# A nanobody against a RelE/ParE family toxin

The starting design is a 126-residue nanobody that sits against a helical surface of its target, a type II toxin-antitoxin system RelE/ParE family toxin from Pseudomonadota. Every structure here is a model, and each verdict of stronger, weaker or unchanged binding comes from computation rather than experiment.

Target sequence: MPNLTFTERAQADMLQAWLYIADENLAAADGVLAAIERDAGALLLQPLMGRTRPELGRLVRSWPTSTPYILYYVSEKAGITVLRVLHHARDVRLASFDQ

Starting design: QVQLVESGGGLVQPGGSLRLSCAASGSTSGMSVRGWYRQAPGKQRELVAHITREGETNYADSVKGRFTISRDNAKNTVYLQMNSLKPEDTAVYYCNERDLLRLLDSGGNEDEYQSWGQGTQVTVSS

Co-folded model of the target and the binder:
């Protein structure tokens, strides 16, 4: 069975996204996290569909979710590992993508 | 499951101060957020402030500069220091714990990822 894993950094990214949205709308903040997880789960069925991003790291791919956030992940035999979850407007060159 | 107990409410004059406490029993995760909400009679419950385990804070605009949320992880307790109180701060104040890891696992079932305290009354009156 393929696995979906969020790194500690990806989890921290999701907490930051939640905090940012929850200022205005708590239900919307919960919904964004649920949508990110659902979209990551769907990606697990076809993990090579994300755009390759070799400039961010070896084997890194990106996938836009149905939210303003983009998944940055690697695909492995056991499934996918989400390295970062970042807002589409963020300058990703300043972020770490190391496993 | 986390159980939350608020304390520290009371009656104060405008301009006064109170400190609320929210003690938790049970385990909390690294992706948990604890917050204070308030509800005046006949009104909807509104966010006052919240704090992460790492100490990152957010405040409603109406309380910025007057209220300070803090956390003592050793006691598993969150505090709300309320200064310069105004009559419009009168409400029942509720503590909430939201476990965002449980949210990811629960499929969005609110009862599985959050808990509410019983509330403590704050009354600001001359």
């Amino acid at each position: 069975m393929p696995n979906l894993t969020f790194t500690e950094r990806a989890q921290a990214d999701m907490l930051q996204a939640w905090l940012y949205i929850a200022d205005e709308n708590l239900a919307a903040a919960d919904g964004v996290l649920a949508a990110i997880e659902r979209d990551a789960g769907a990606l697990l069925l076809q993990p090579l569909m994300g755009r390759t991003r070799p400039e961010l790291g070896r084997l890194v791919r990106s996938w836009p979710t149905s939210t303003p956030y983009i998944l940055y992940y690697v695909s492995e035999k056991a499934g996918i590992t989400v390295l970062r979850v970042l807002h589409h407007a963020r300058d990703v060159r300043l972020a770490s993508f190391d496993q | 499951q986390v159980q939350l107990v608020e304390s520290g409410g009371g009656l104060v004059q405008p301009g006064g101060s109170l400190r609320l406490s929210c003690a938790a029993s049970g385990s909390t995760s690294g992706m948990s957020v604890r917050g204070w909400y308030r509800q005046a009679p006949g009104k909807q419950r509104e966010l006052v402030a919240h704090i992460t385990r790492e100490g990152e804070t957010n405040y409603a605009d109406s309380v910025k500069g007057r209220f300070t949320i803090s956390r003592d992880n050793a006691k598993n307790t969150v505090y709300l220091q309320m200064n310069s109180l105004k009559p419009e701060d009168t409400a029942v104040y509720y503590c909430n714990e939201r476990d965002l890891l449980r949210l990811l696992d629960s499929g969005g079932n609110e009862d599985e990822y959050q808990s509410w305290g019983q509330g403590t009354q704050v009354t600001v009156s001359s």

Numbering is sequential along each chain, with no antibody numbering scheme.

From CDR3, Leu100, Leu103 and Leu104 cover a largely hydrophobic patch formed by target Met14, Leu15, Trp18 and Leu33. In the same loop, Arg98 forms a salt bridge and Tyr113 a hydrogen bond with target Asp30. In CDR1, Met31 meets target Gln11, and Val33 meets target Trp18 and Leu19. CDR2 lays His50 against target Trp18 and Thr52 against target Leu15 and Leu19, while Glu56 and Asn58 hydrogen-bond to target Gln16 and Asp23, respectively. Framework Tyr37 touches target Leu26.

Each design is compared with the parent sequence, the best so far, which at first is the starting design. All mutations are in the nanobody.

## Leu100Phe

What happens when this CDR3 leucine becomes an aromatic ring?

Result: The design is superior by the score and becomes the parent sequence. Phe100 touches target Leu15, Trp18 and Leu33, just as leucine does, but its broader face probably fills this hydrophobic patch more completely. Its neighbours adjust: Leu104 gains target Phe6 and loses target Leu33, and Leu103 loses target Asp30.

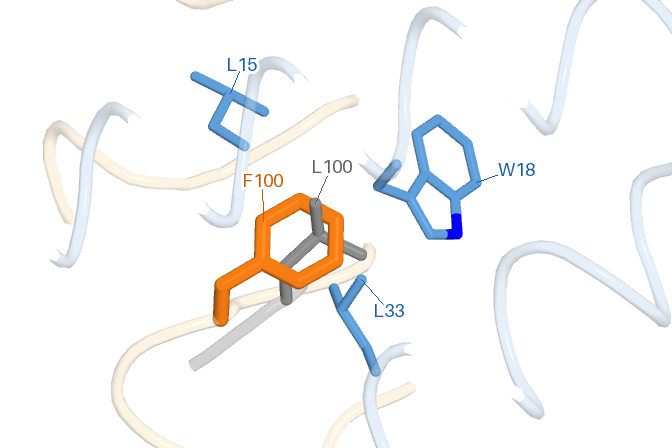
Leu100Phe beside target Leu15, Trp18 and Leu33, with the old side chain in gray, the new one in orange and target residues in blue. These views use one predicted model apiece and draw its polar contacts as dashes; the text counts only contacts that most of the models share.

## Glu56Phe

How does the design fare with a hydrophobic ring in place of this CDR2 acid?

Result: It is about level by the score, so the parent sequence stays. In the parent, Glu56 only grazes target Gln16 and Leu19. Phe56 rests against target Leu19, a chemically suitable partner, but a contact at what seems to be the rim of the interface apparently adds little.

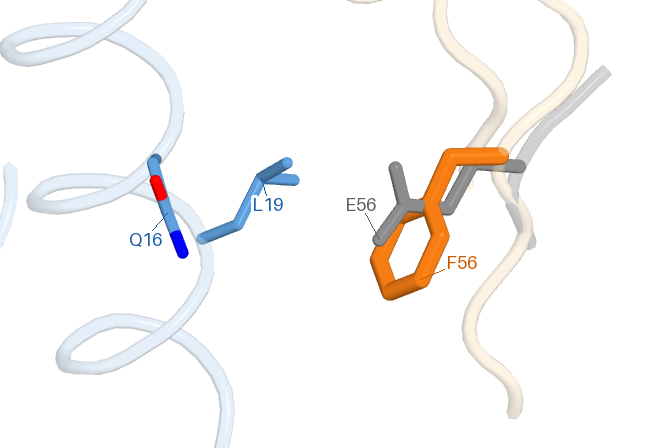
Glu56Phe with target Gln16 and Leu19.

## Arg98Asn and Leu101Ile

What follows from pairing a short, neutral residue at 98 with a leucine isomer at 101, both in CDR3?

Result: The pair is predicted to diminish binding greatly and is dropped. In the parent, Arg98 lies against target Trp18 and Leu26 and forms a salt bridge with target Asp30, while Leu101 touches target Gln11. The mutant cannot be placed reliably, so its contacts are unknown. Asparagine lacks arginine's charge and reach, a plausible cause, but the mutations cannot be judged separately.

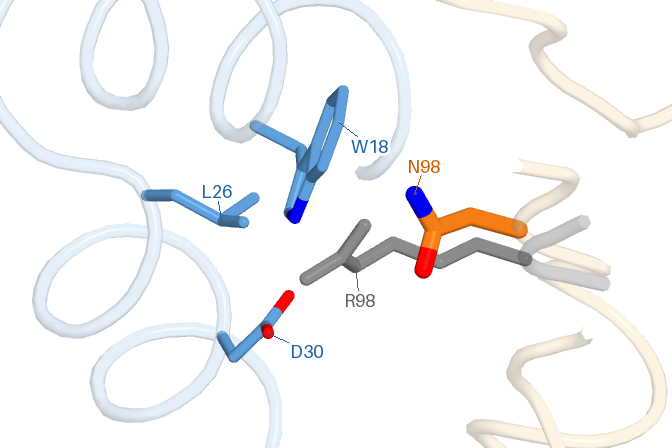
Arg98Asn with target Trp18, Leu26 and Asp30.

## Leu101Phe

How does a larger side chain at position 101 compare?

Result: This design is inferior by the score, and Leu101 stays. The leucine lies against target Gln11, whereas the phenylalanine version yields no dependable model of the complex. The ring may be too bulky for the space beside that glutamine.

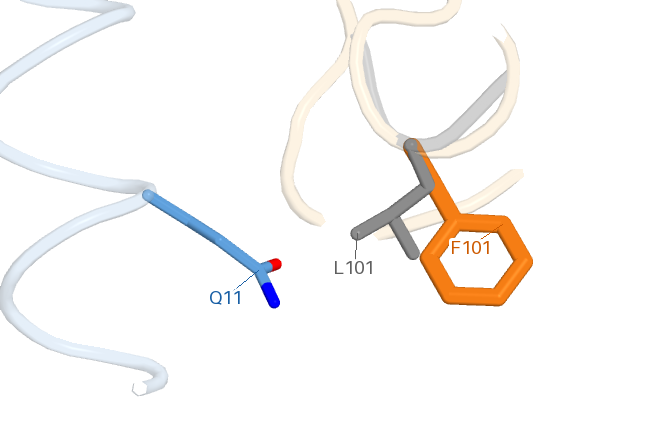
Leu101Phe next to target Gln11.

## Leu103Phe and Leu104Thr

What if one CDR3 leucine grows while the next becomes small and polar?

Result: Together the mutations are predicted to diminish binding, and neither is kept. In the parent, Leu103 touches target Leu33, and Leu104 touches target Phe6 and Glu37. The mutant's placement is uncertain. Threonine offers less hydrophobic surface to target Phe6, which could matter, but this design alone cannot assign blame.

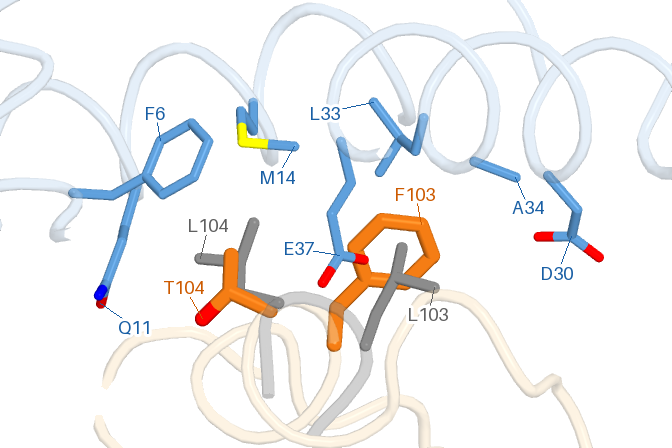
Leu103Phe and Leu104Thr among target Phe6, Gln11, Met14, Asp30, Leu33, Ala34 and Glu37.

## Met31Ile and Leu103Phe

How does the same mutation at 103 fare alongside an isoleucine in CDR1?

Result: The design is far superior by the score and becomes the parent sequence, now carrying Ile31, Phe100 and Phe103. Ile31 keeps methionine's contacts with target Gln11 and Leu15, using a less flexible side chain. Phe103 retains target Leu33 and extends along that helix to Ala34 and Glu37. Tyr113 also gains a hydrogen bond to target Trp18 and a contact with target Leu33.

Broader coverage and reduced flexibility could both help, so the credit belongs to the pair. Since Phe103 is accommodated here, Leu104Thr becomes the likelier cause of the previous loss.

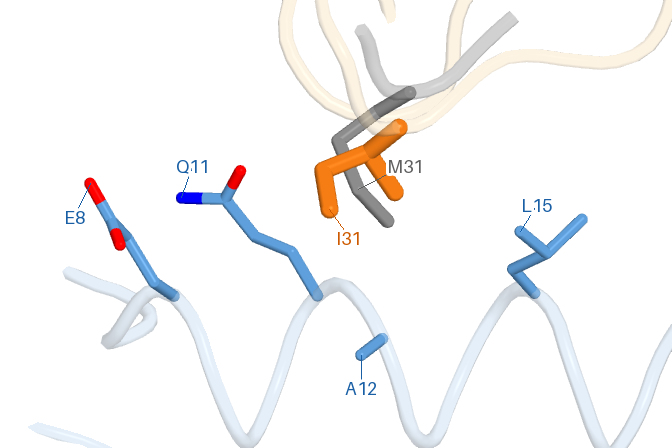
Met31Ile with target Glu8, Gln11, Ala12 and Leu15.

## Glu56Asp

Does shortening this CDR2 acid make a difference?

Result: Predicted binding is essentially unchanged, and the parent sequence stands. Glu56 just brushes target Gln16 and Leu19, and Asp56 has no lasting contact with the target. With glutamate, aspartate and phenylalanine all performing alike, this position appears to contribute little.

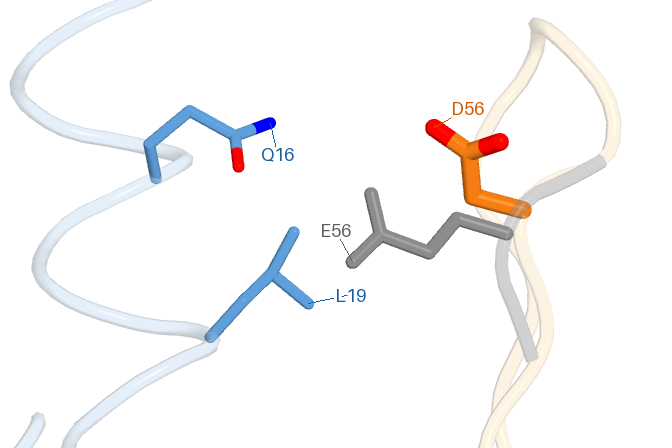
Glu56Asp near target Gln16 and Leu19.

## Gly107Asp

What is the effect of giving this CDR3 glycine an acidic side chain?

Result: The mutation is predicted to diminish binding sharply, so glycine stays. Gly107 makes only glancing contact with target Glu37, and the mutant has no trustworthy bound arrangement. Repulsion between the acids is conceivable, but any side chain might crowd this spot or restrict a backbone shape that glycine allows.

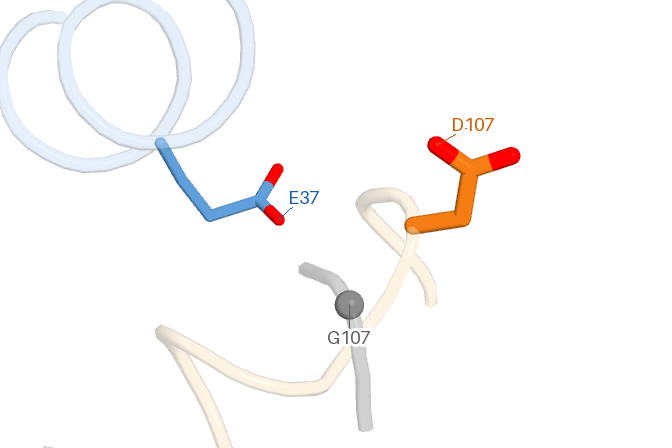
Gly107Asp near target Glu37, with the variant laid onto the earlier design's pose.

## Ile31Leu

Does it matter where the side chain branches at this CDR1 position?

Result: The leucine design is far inferior by the score, and Ile31 is retained. Isoleucine touches target Gln11 and Leu15, but leucine keeps only Gln11. Further away, Leu104 loses target Glu37, and Tyr113 loses its packing against target Asp30. The isomers are equal in size, so shape probably decides which reaches target Leu15 and lets the rest of the nanobody settle.

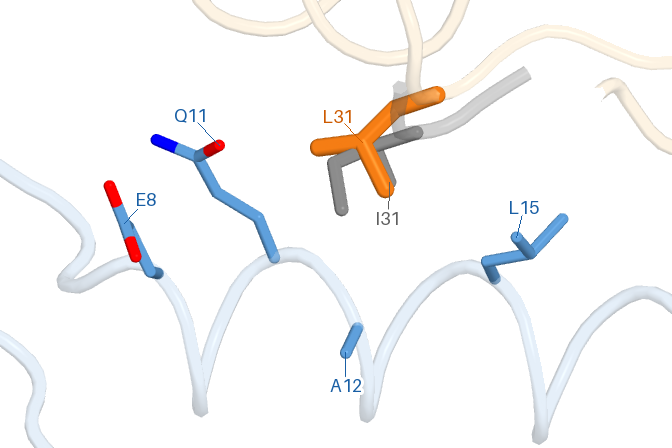
Ile31Leu with target Glu8, Gln11, Ala12 and Leu15.

## Phe100Leu

What happens if position 100 returns to leucine in the present parent sequence?

Result: Reverting is predicted to diminish binding, so Phe100 remains. The ring spans target Met14, Leu15, Trp18 and Leu33, whereas leucine now meets only target Gln11 and Met14. Phe103 also loses target Leu33. The ring is thus preferred in both backgrounds, probably because it fills the hydrophobic centre of the site.

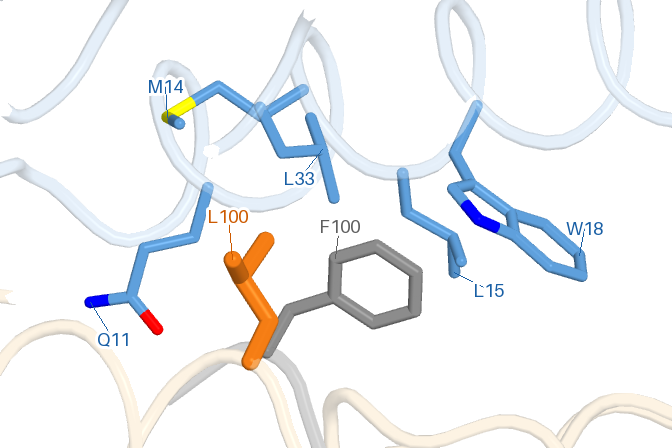
Phe100Leu among target Gln11, Met14, Leu15, Trp18 and Leu33.

## Gly107Asn

How does an uncharged amide fare at position 107?

Result: By the score it is far inferior, and it is discarded. Glycine sits at the very edge of contact with target Glu37, and the asparagine version cannot be positioned with confidence. Since a neutral residue also fares badly, charge repulsion cannot be the whole explanation here. A need for glycine's small size or backbone freedom fits both mutations.

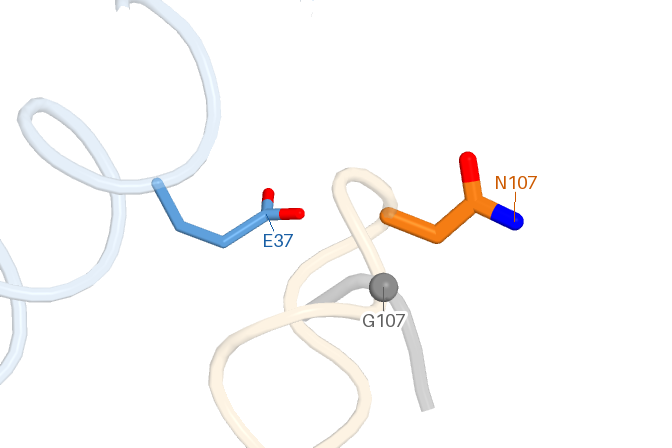
Gly107Asn near target Glu37, with the variant superposed on the earlier design's pose.

## Ile31Phe and Gly108His

What comes of placing rings in CDR1 and CDR3 at once?

Result: A large drop in binding is predicted, and the parent sequence is kept. There, Ile31 fits against target Gln11 and Leu15, while Gly108 skims target Glu37. No reliable complex emerges for the mutant. Either ring could cause crowding, and their effects cannot be separated.

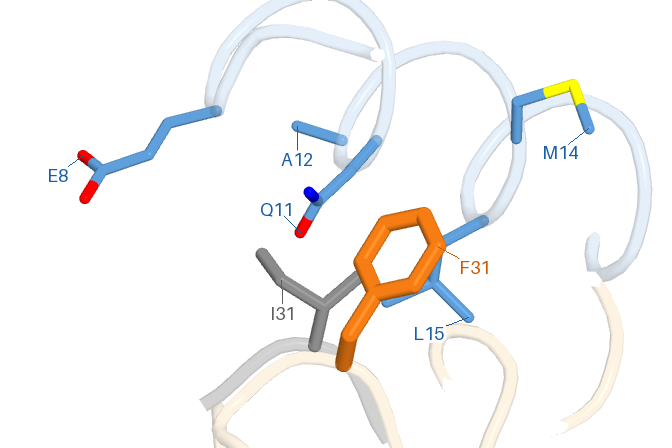
Ile31Phe with target Glu8, Gln11, Ala12, Met14 and Leu15.

## Tyr113Trp

How does a larger aromatic residue compare with this CDR3 tyrosine?

Result: The design is far inferior by the score, so Tyr113 stays. Tyrosine hydrogen-bonds to target Trp18 and Asp30 and lies against target Asp30 and Leu33. Tryptophan touches all of these but forms neither hydrogen bond. Glu110 gains target Ala34, while Leu104 loses target Glu37. The tyrosine hydroxyl, able both to donate and to accept a hydrogen bond, probably matters more than extra ring surface.

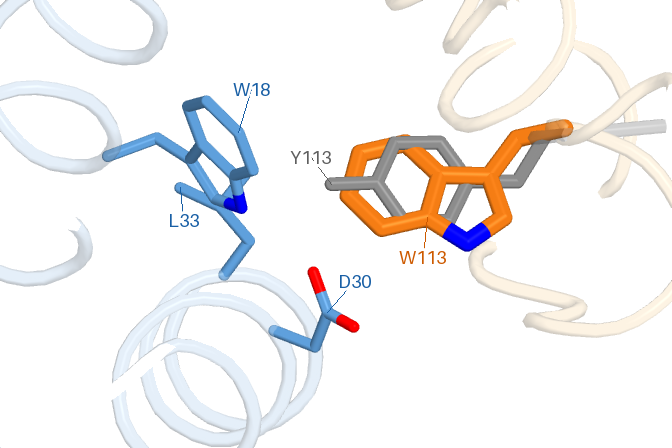
Tyr113Trp with target Trp18, Asp30 and Leu33.

## Gly108Ser

What does a small polar side chain do at this CDR3 glycine?

Result: Serine is predicted to diminish binding severely and is not carried forward. Gly108 has only marginal contact with target Glu37, and the mutant's position on the target is unresolved. The contacts do not explain so large a loss. The loop may need glycine's backbone freedom, which would also fit the design containing His108.

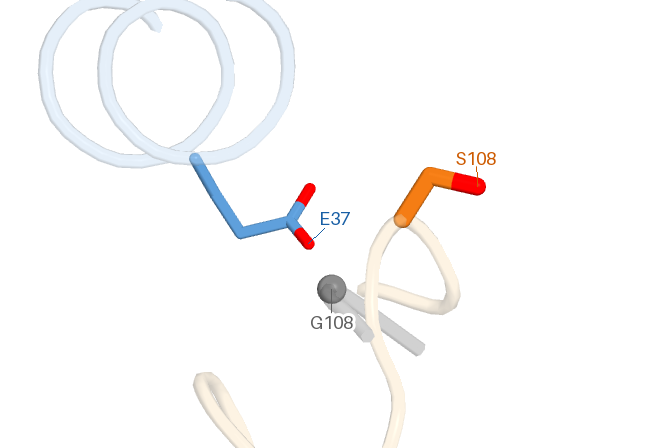
Gly108Ser near target Glu37.

## Leu101Val

How does a shorter hydrophobic side chain fare at position 101?

Result: This mutation is predicted to boost binding greatly, and the design becomes the parent sequence. Valine touches target Gln11 just as leucine does, so the contacts do not account for the gain. A compact side chain may fit more easily or steady the loop, consistent with the loss seen for phenylalanine. Isoleucine appears only alongside Arg98Asn, so it says little about this preference.

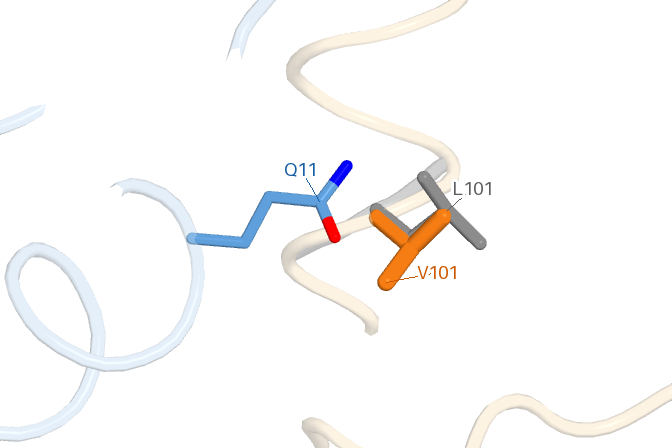
Leu101Val next to target Gln11.

## Arg98Tyr and Leu104Ile

What happens with an aromatic residue at 98 and a leucine isomer at 104?

Result: The combination is far inferior by the score, leaving the parent sequence in place. In the parent, Arg98 lies against target Trp18 and forms its salt bridge with target Asp30, while Leu104 contacts target Phe6, Gln11, Met14 and Glu37. The mutant's model is too uncertain to give contacts. Tyrosine cannot form the salt bridge, and isoleucine may fit leucine's niche poorly, so either could be responsible.

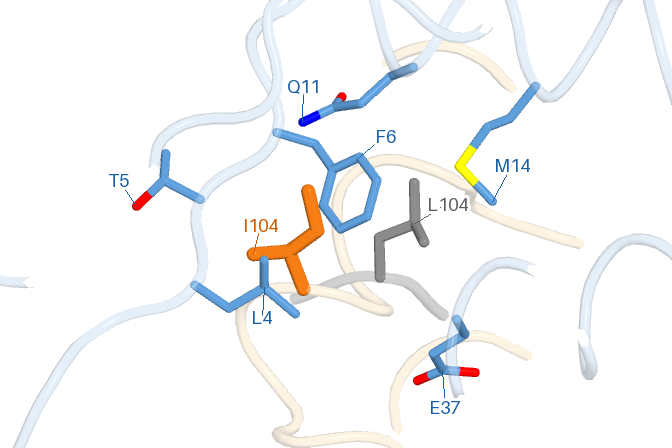
Leu104Ile among target Leu4, Thr5, Phe6, Gln11, Met14 and Glu37.

## The resulting design

The best design overall carries Met31Ile, Leu100Phe, Leu101Val and Leu103Phe. It is far superior to the starting design by the score, and its interface is predicted with confidence.

Final sequence: QVQLVESGGGLVQPGGSLRLSCAASGSTSGISVRGWYRQAPGKQRELVAHITREGETNYADSVKGRFTISRDNAKNTVYLQMNSLKPEDTAVYYCNERDFVRFLDSGGNEDEYQSWGQGTQVTVSS

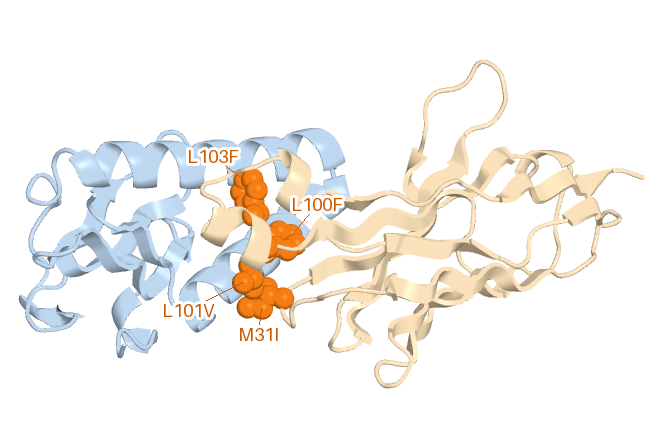
The whole final complex, with the target in pale blue, the nanobody in pale orange and side chains that differ from the start as orange spheres.

## What this target wants from a binder

The predictions favor hydrophobic side chains of well-matched shape, mostly from CDR3. Phenylalanine at 100 covers target Met14, Leu15, Trp18 and Leu33. Phenylalanine at 103, supported only as part of a pair, covers target Leu33, Ala34 and Glu37, and leucine at 104 reaches target Phe6 and Met14. Beside target Gln11, compact, beta-branched residues are favored: valine at 101, and isoleucine at 31, which also touches target Ala12 and Leu15.

Around target Trp18 and Asp30, the predictions favor keeping Tyr113 for its hydrogen bonds and Arg98 for its salt bridge, although Arg98, like Leu104, is only ever changed alongside another residue. The remaining contacts are untested: Val33 and His50 with target Trp18, Thr52 with target Leu19, Asn58 with target Asp23, and framework Tyr37 and Leu47 with target Leu26.

Position 56 tolerates each residue tried. The predictions argue against leucine at 31 or 100, phenylalanine at 101, tryptophan at 113, and replacing Gly107 or Gly108, even though those glycines scarcely meet the target.